# Mutating a minibinder against osmotically inducible protein C

The target is osmotically inducible protein C from Weeksellaceae, possibly a single domain of it.

Target sequence: MSDINVTSTSTGKNYISNIKAGKHEFIVDEPIDKGGLDTAAKPSELLGAALASCTSITLQMYMNHKEFPYKKVEVDVNFDMITTQPIVFLRHVIIEGDFDEKQQTRLLKVANSCPVHKVVEKGHEVKTTIEFI

Starting binder: NNEDEFEELADELLAILREKNPELAEIMEEIFEDFLEDEEGESIEEVRSDFAFFFELDYGYYDKEAIEEVLKVVQ

Here is the predicted structure of the unmutated complex.
Amino acid sequence: MSDINVTSTSTGKNYISNIKAGKHEFIVDEPIDKGGLDTAAKPSELLGAALASCTSITLQMYMNHKEFPYKKVEVDVNFDMITTQPIVFLRHVIIEGDFDEKQQTRLLKVANSCPVHKVVEKGHEVKTTIEFI
Amino acid sequence: NNEDEFEELADELLAILREKNPELAEIMEEIFEDFLEDEEGESIEEVRSDFAFFFELDYGYYDKEAIEEVLKVVQ
């Protein structure tokens, strides 16, 4: 009875995999230098996409809730999983709209409040089972 | 806005949470102070509306029954 259900299934072509996220489907792969075919985003990029999109959506939901007019939200996320300890996610947010200083300060706090941000910021347990058939 | 009104709201919400979900109540006790600091200068109506928004956003997947009871009081 999980609220979030995701399955990755190999396709037989290294490393294209079919993803089912809830009722939606897309593919994931790896770059050529990792033995993939570079046909889709790699797993670490999906992590970045989750953070970037959650940030954007949370800001939009808040601005709609407060009836702050805006034209566009753009969120860039950059991080390095190899050379940086601890890993730091660099997030840059651009919001097109007219905001006073109080609204600007509040929107920064809202950006930090997105659920995916809170998950990424903390350590979590991963429990694994394995089955051979 | 009126600190006494905010404290009454917080006490009421915590009482509901302590009965329905004691772990969430403990978490909420810790964050109410920060929330009220962020809402300084807002009317009680705006504080209620913002609380409902952030509470559902951050904790809506913890316990649906407890969340719905809290939202009934806030809204």

All structures and effects here are computed rather than measured, with each outcome resting on how a predicted interface scores.

## Candidate 1: F53→R + F54→Q

In binder helix 3, F53 rests against target M61, Y62 and H65, and F54 against target Y62, V110 and S113. The candidate is a poorer predicted binder than the starting template. It has no reliable pose, plausibly because polar side chains suit this largely nonpolar patch badly.

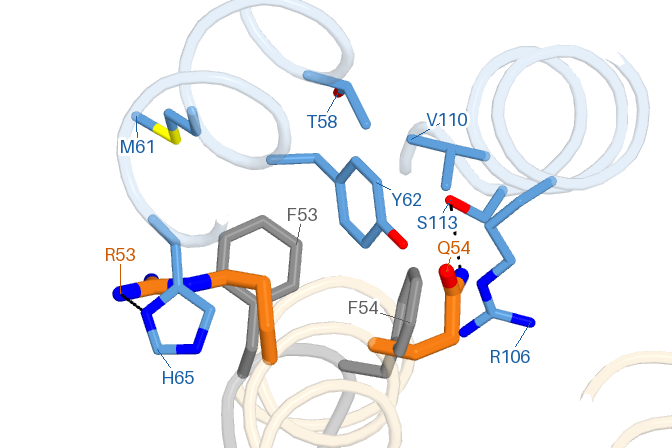
F53→R + F54→Q, with old side chains gray, new ones orange and target residues, including M61, Y62 and V110, blue. Here and below, any dashes link polar atoms that lie close in one sampled model; only those that persist from model to model count as bonds in the text.

## Candidate 2: S49→Y + F54→H + L57→V + Y61→R

Binder S49 hydrogen-bonds to target H65, F54 and L57 cover target Y62, V110, S113 and P115, and binder loop residue Y61 grazes target D3. The set is predicted to be damaging. Its placement is uncertain, though histidine and valine may offer too little nonpolar surface.

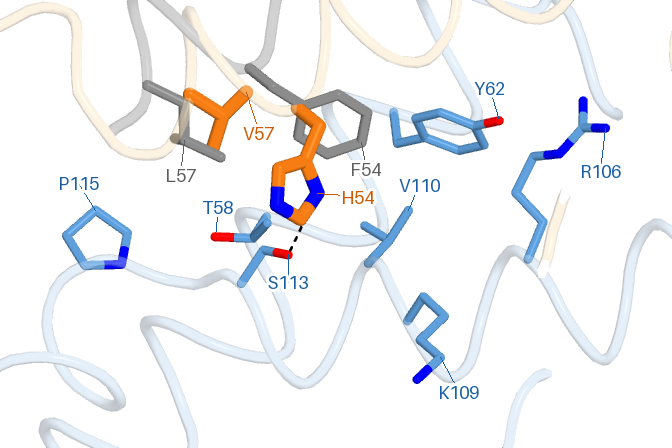
F54→H + L57→V with target Y62, V110 and P115.

## Candidate 3: D50→A + F54→L + D58→T

On helix 3, D50 forms salt bridges with target K66 and R106, D58 pairs with target K118, and F54 lies against target Y62, V110 and S113. The mutations are predicted to be tolerated, without displacing the template. No dependable pose emerges to explain why.

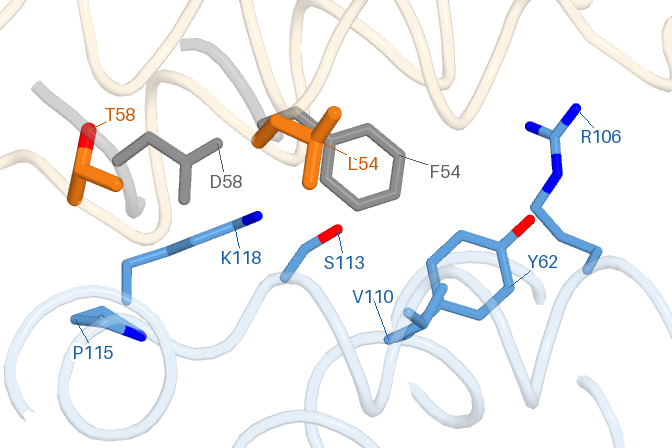
D58→T + F54→L with target Y62, V110 and K118.

## Candidate 4: F53→Y + L57→K

Binder F53 contacts target M61, Y62 and H65, while L57 leans on target P115. This pair is inferior by the score. The new contacts are unresolved, but burying a hydroxyl or a charge here could be costly.

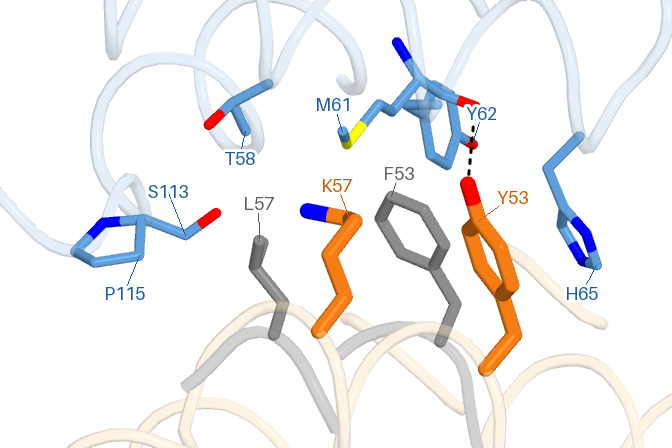
F53→Y + L57→K with target M61, Y62 and P115.

## Candidate 5: E42→Q + S49→T + D50→Q + L57→F

Binder loop residue E42 pairs with target K102. On helix 3, S49 meets target H65, D50 target K66 and R106, and L57 target P115. The result is a poorer predicted binder. Its pose is unreliable, and losing two acids opposite basic residues is one possible cause.

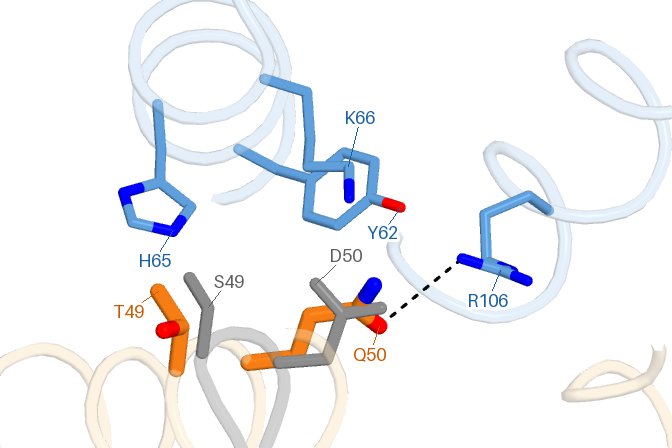
D50→Q + S49→T with target H65, K66 and R106.

## Candidate 6: F35→L + D38→T + D58→N + K64→D

In helix 2, D38 has a backbone hydrogen bond with target R106 and a salt bridge to target K109. Binder D58 pairs with target K118, whereas F35 (helix 2) and K64 (helix 4) make no lasting contact. The combination is predicted to be advantageous and becomes the template.

The binder shifts. L35 settles against target R106, T38 against target T105 and K109, and N58 only brushes target S113 and P115. Binder I31 and L57 gain packing with target S113 and T58 respectively, although binder E30 nears the like-charged target E121. A closer fit of helix 2 may outweigh the lost salt bridges, but no single mutation can be credited.

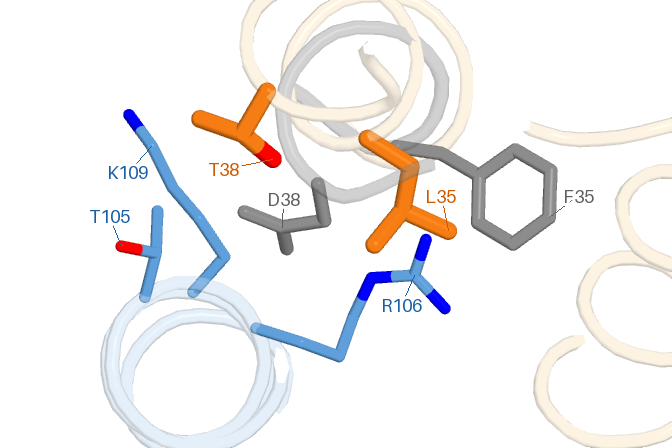
D38→T + F35→L with target T105, R106 and K109, the old binder overlaid on the new pose.

## Candidate 7: L13→V + I27→V + E39→A

L13 in helix 1 has no steady target partner, I27 in helix 2 skims target K118, and loop residue E39 forms a salt bridge with target R106. This is a better predicted binder, and all three mutations carry forward.

V13 and V27 behave like their predecessors, and A39 only grazes target K102 and R106. Elsewhere, binder D34 gains packing and a salt bridge with target K109, and D50 packs against target K66. The benefit may therefore be indirect.

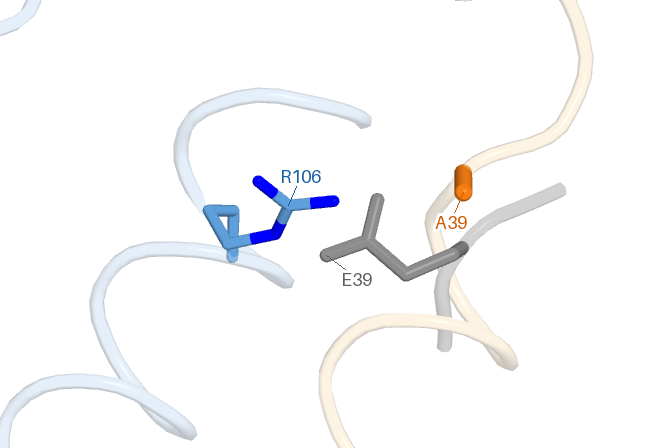
E39→A with target R106.

## Candidate 8: S49→E + F54→H

Binder S49 hydrogen-bonds to target H65, and F54 covers target Y62, V110 and S113. By the score, the candidate is far inferior to the template. It cannot be placed with confidence. As in candidate 2, histidine may be too polar for position 54, though neither candidate isolates it.

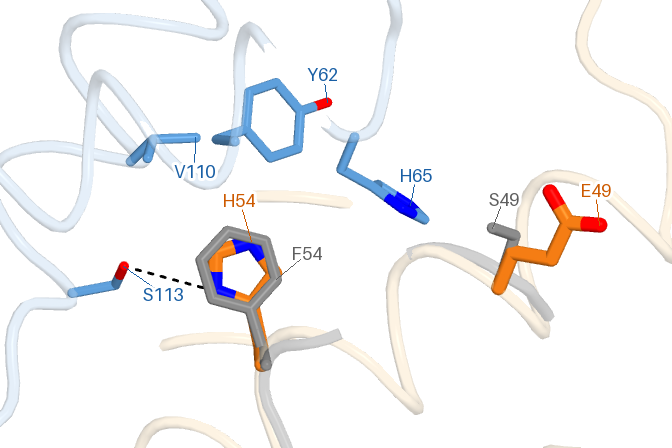
F54→H + S49→E with target Y62, H65 and V110.

## Candidate 9: E30→D + N58→R

E30 in helix 2 bridges to target K118 near target E121, and N58 lightly touches target S113 and P115. The pair is predicted to be damaging.

In a shifted pose, D30 has no steady contact and R58 only skims target P115 and K118. Binder D34 picks up a salt bridge to target K118, but both it and binder I31 lose packing. Aspartate may be too short, and arginine may repel the lysine.

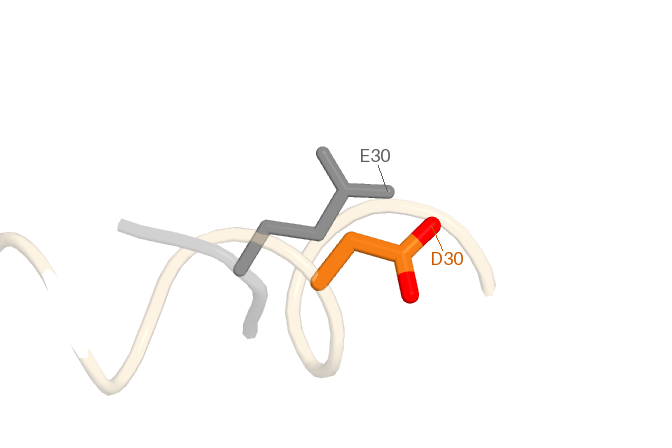
E30→D, with the old binder overlaid on the new pose and no target residue near enough to draw.

## Candidate 10: F53→L + D64→H

Binder F53 spans target M61, Y62 and H65, while D64 has no stable contact. The score is essentially unchanged, and the template stays.

L53 keeps target Y62 and H65 but not M61. Binder E42 loses its bridge to target K102, and D50 loses target Y62. New packing may compensate: binder V27, L57 and Y61 reach target K122, M61 and V116, respectively.

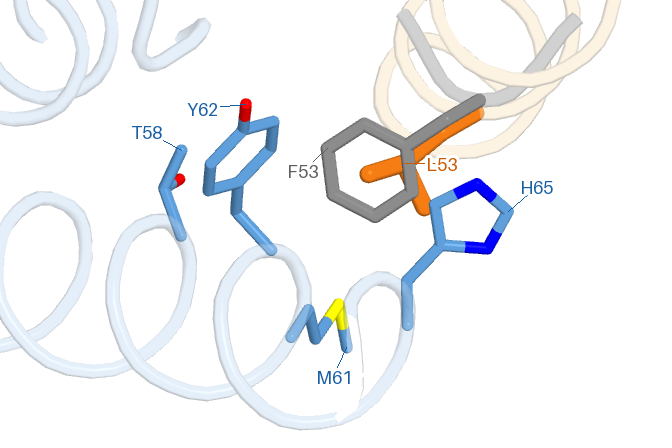
F53→L with target M61, Y62 and H65.

## Candidate 11: E40→V + F53→L

Loop residue E40 makes a backbone hydrogen bond with target K102, and F53 sits on target M61, Y62 and H65. This candidate is a poorer predicted binder. V40 keeps the backbone bond, but the losses of candidate 10 recur without its gains, which may explain the difference.

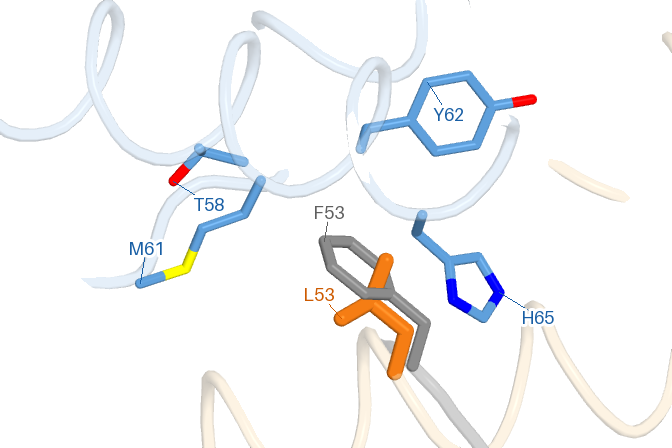
F53→L beside target T58, M61, Y62 and H65.

## Candidate 12: E37→Q + E42→Q + F53→Y

E37 in helix 2 pairs with target K109, E42 with target K102 and R106, and F53 occupies the patch around target Y62. The mutations are predicted to be severely damaging. No trustworthy pose results. Neutralized acids, the added hydroxyl, or both could be responsible.

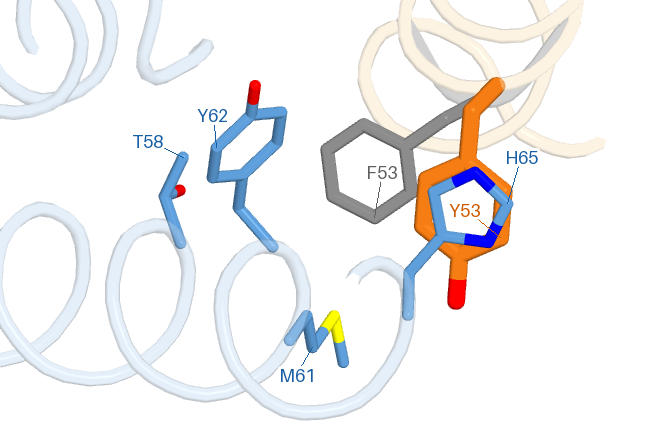
F53→Y with target M61, Y62 and H65.

## Candidate 13: L35→K + E40→S + F53→G

Binder L35 has packing and a backbone hydrogen bond with target R106, E40 bonds to target K102, and F53 covers target M61, Y62 and H65. A much poorer predicted binder results, with no clear placement. Lysine may repel target R106, while glycine removes packing and tends to weaken helices.

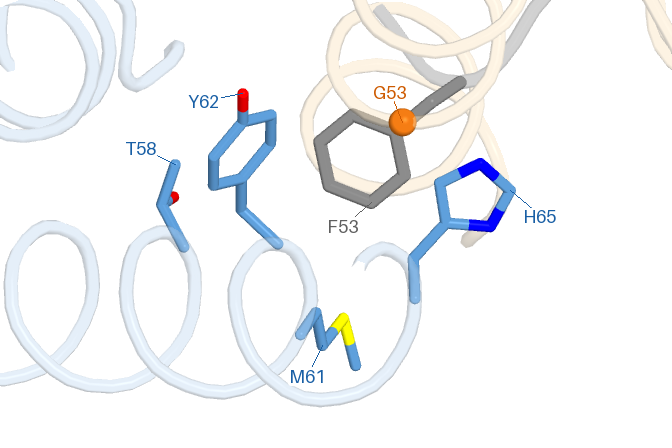
F53→G with target M61, Y62 and H65.

## Candidate 14: L35→D + E40→T + F53→I + N58→M

In the template, L35 meets target R106, E40 target K102 and F53 the target Y62 patch, while N58 brushes target S113 and P115. The candidate is greatly inferior by the score. Its contacts are uncertain, but disrupted nonpolar packing at binder positions 35 and 53 is a reasonable guess.

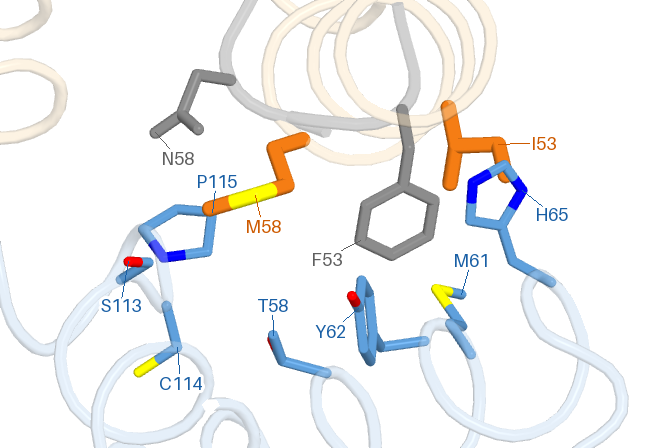
F53→I + N58→M overlaid on the earlier pose, with target Y62, H65, S113 and P115.

## Candidate 15: V27→Y + E40→I + E42→S + N58→Q

Binder V27 grazes target K118, and N58 target S113 and P115. In the loop, E40 bonds to target K102, and E42 pairs with target K102 and R106. Together the mutations are predicted to be highly damaging. The pose is unresolved; lost salt bridges or crowding by tyrosine may contribute.

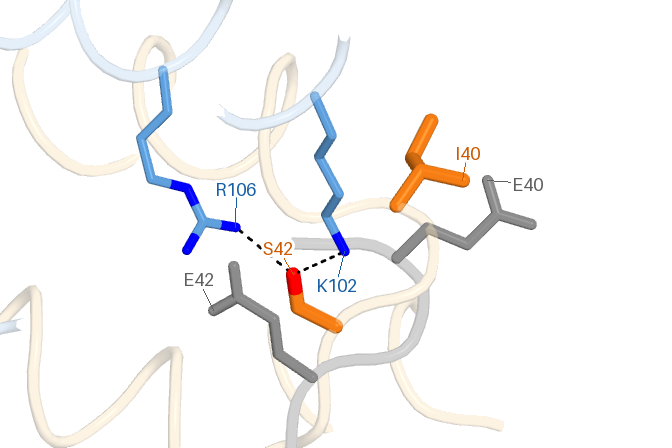
E42→S + E40→I with target K102 and R106.

## Candidate 16: E30→K + F53→L

Binder E30 pairs with target K118 close to target E121, and F53 contacts target M61, Y62 and H65. The candidate is inferior by the score. K30 only skims target K118, and the losses seen earlier with L53 return. The salt bridge appears to matter more than relieving repulsion from target E121.

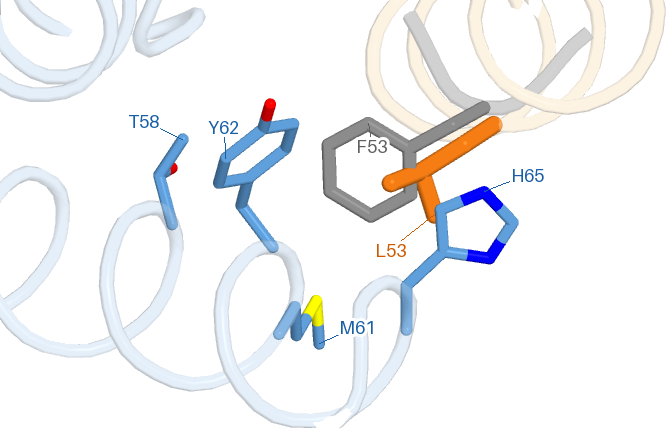
F53→L near target M61, Y62 and H65.

## Candidate 17: E37→D + D50→N

Binder E37 bridges to target K109. D50 hydrogen-bonds to target Y62 and H65 and pairs with target K66 and R106. This is a poorer predicted binder. Both new side chains keep only faint contact, and binder E42 loses its bridge to target K102, suggesting that reach and charge matter here.

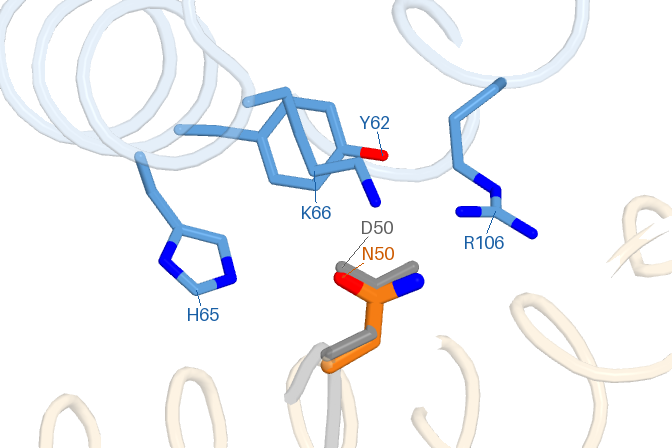
D50→N with target Y62, H65, K66 and R106.

## Candidate 18: E26→S + F55→L

E26 in helix 2 just reaches target K122, and F55 in helix 3 has no persistent target contact. The candidate is far superior by the score and becomes the template. S26 hydrogen-bonds to target K122, while L55 still has no steady partner. The short serine may fit better, though an effect of L55 within the binder cannot be excluded.

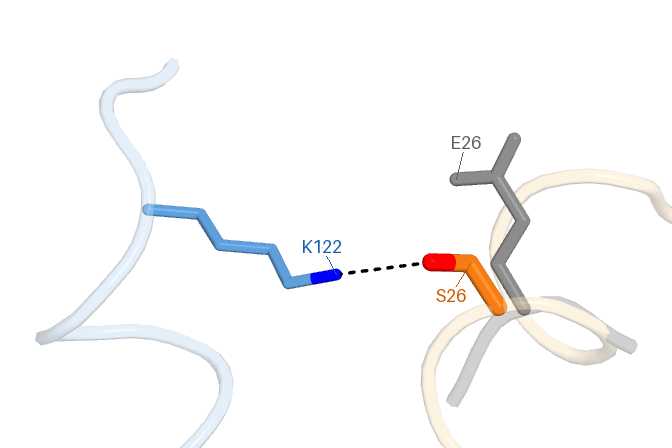
E26→S with target K122.

## The final design and what the target wants

Candidate 18 is the best overall and a far better predicted binder than the start. It carries L13→V + E26→S + I27→V + F35→L + D38→T + E39→A + F55→L + D58→N + K64→D.

Final sequence: NNEDEFEELADEVLAILREKNPELASVMEEIFEDLLETAEGESIEEVRSDFAFFLELNYGYYDDEAIEEVLKVVQ

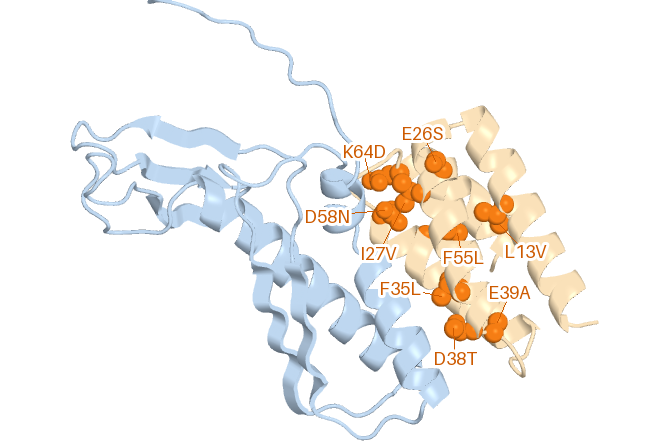
The final complex, with the target pale blue, the binder pale orange and side chains that differ from the start as orange spheres.

The predictions favor a nonpolar face on binder helix 3, with F53, F54 and L57 covering target M61, Y62, V110 and P115. Helix 2 adds modestly sized side chains, V27, I31, L35 and T38, and a hydrogen bond from S26 to target K122.

Around this packing, they favor acids that reach the target's basic residues: binder E30 for target K118, D34 and E37 for target K109, E42 for target K102 and R106, and D50 for target K66 and R106. Acids at binder positions 38, 39 and 58 appear dispensable.

Because mutations come in groups, single-position advice is tentative. Leucine at binder position 53 or 54 can be tolerated, but the predictions generally disfavor polar residues on the nonpolar face, glycine at 53, a charge at 35, and shortening, neutralizing or reversing the well-placed acids.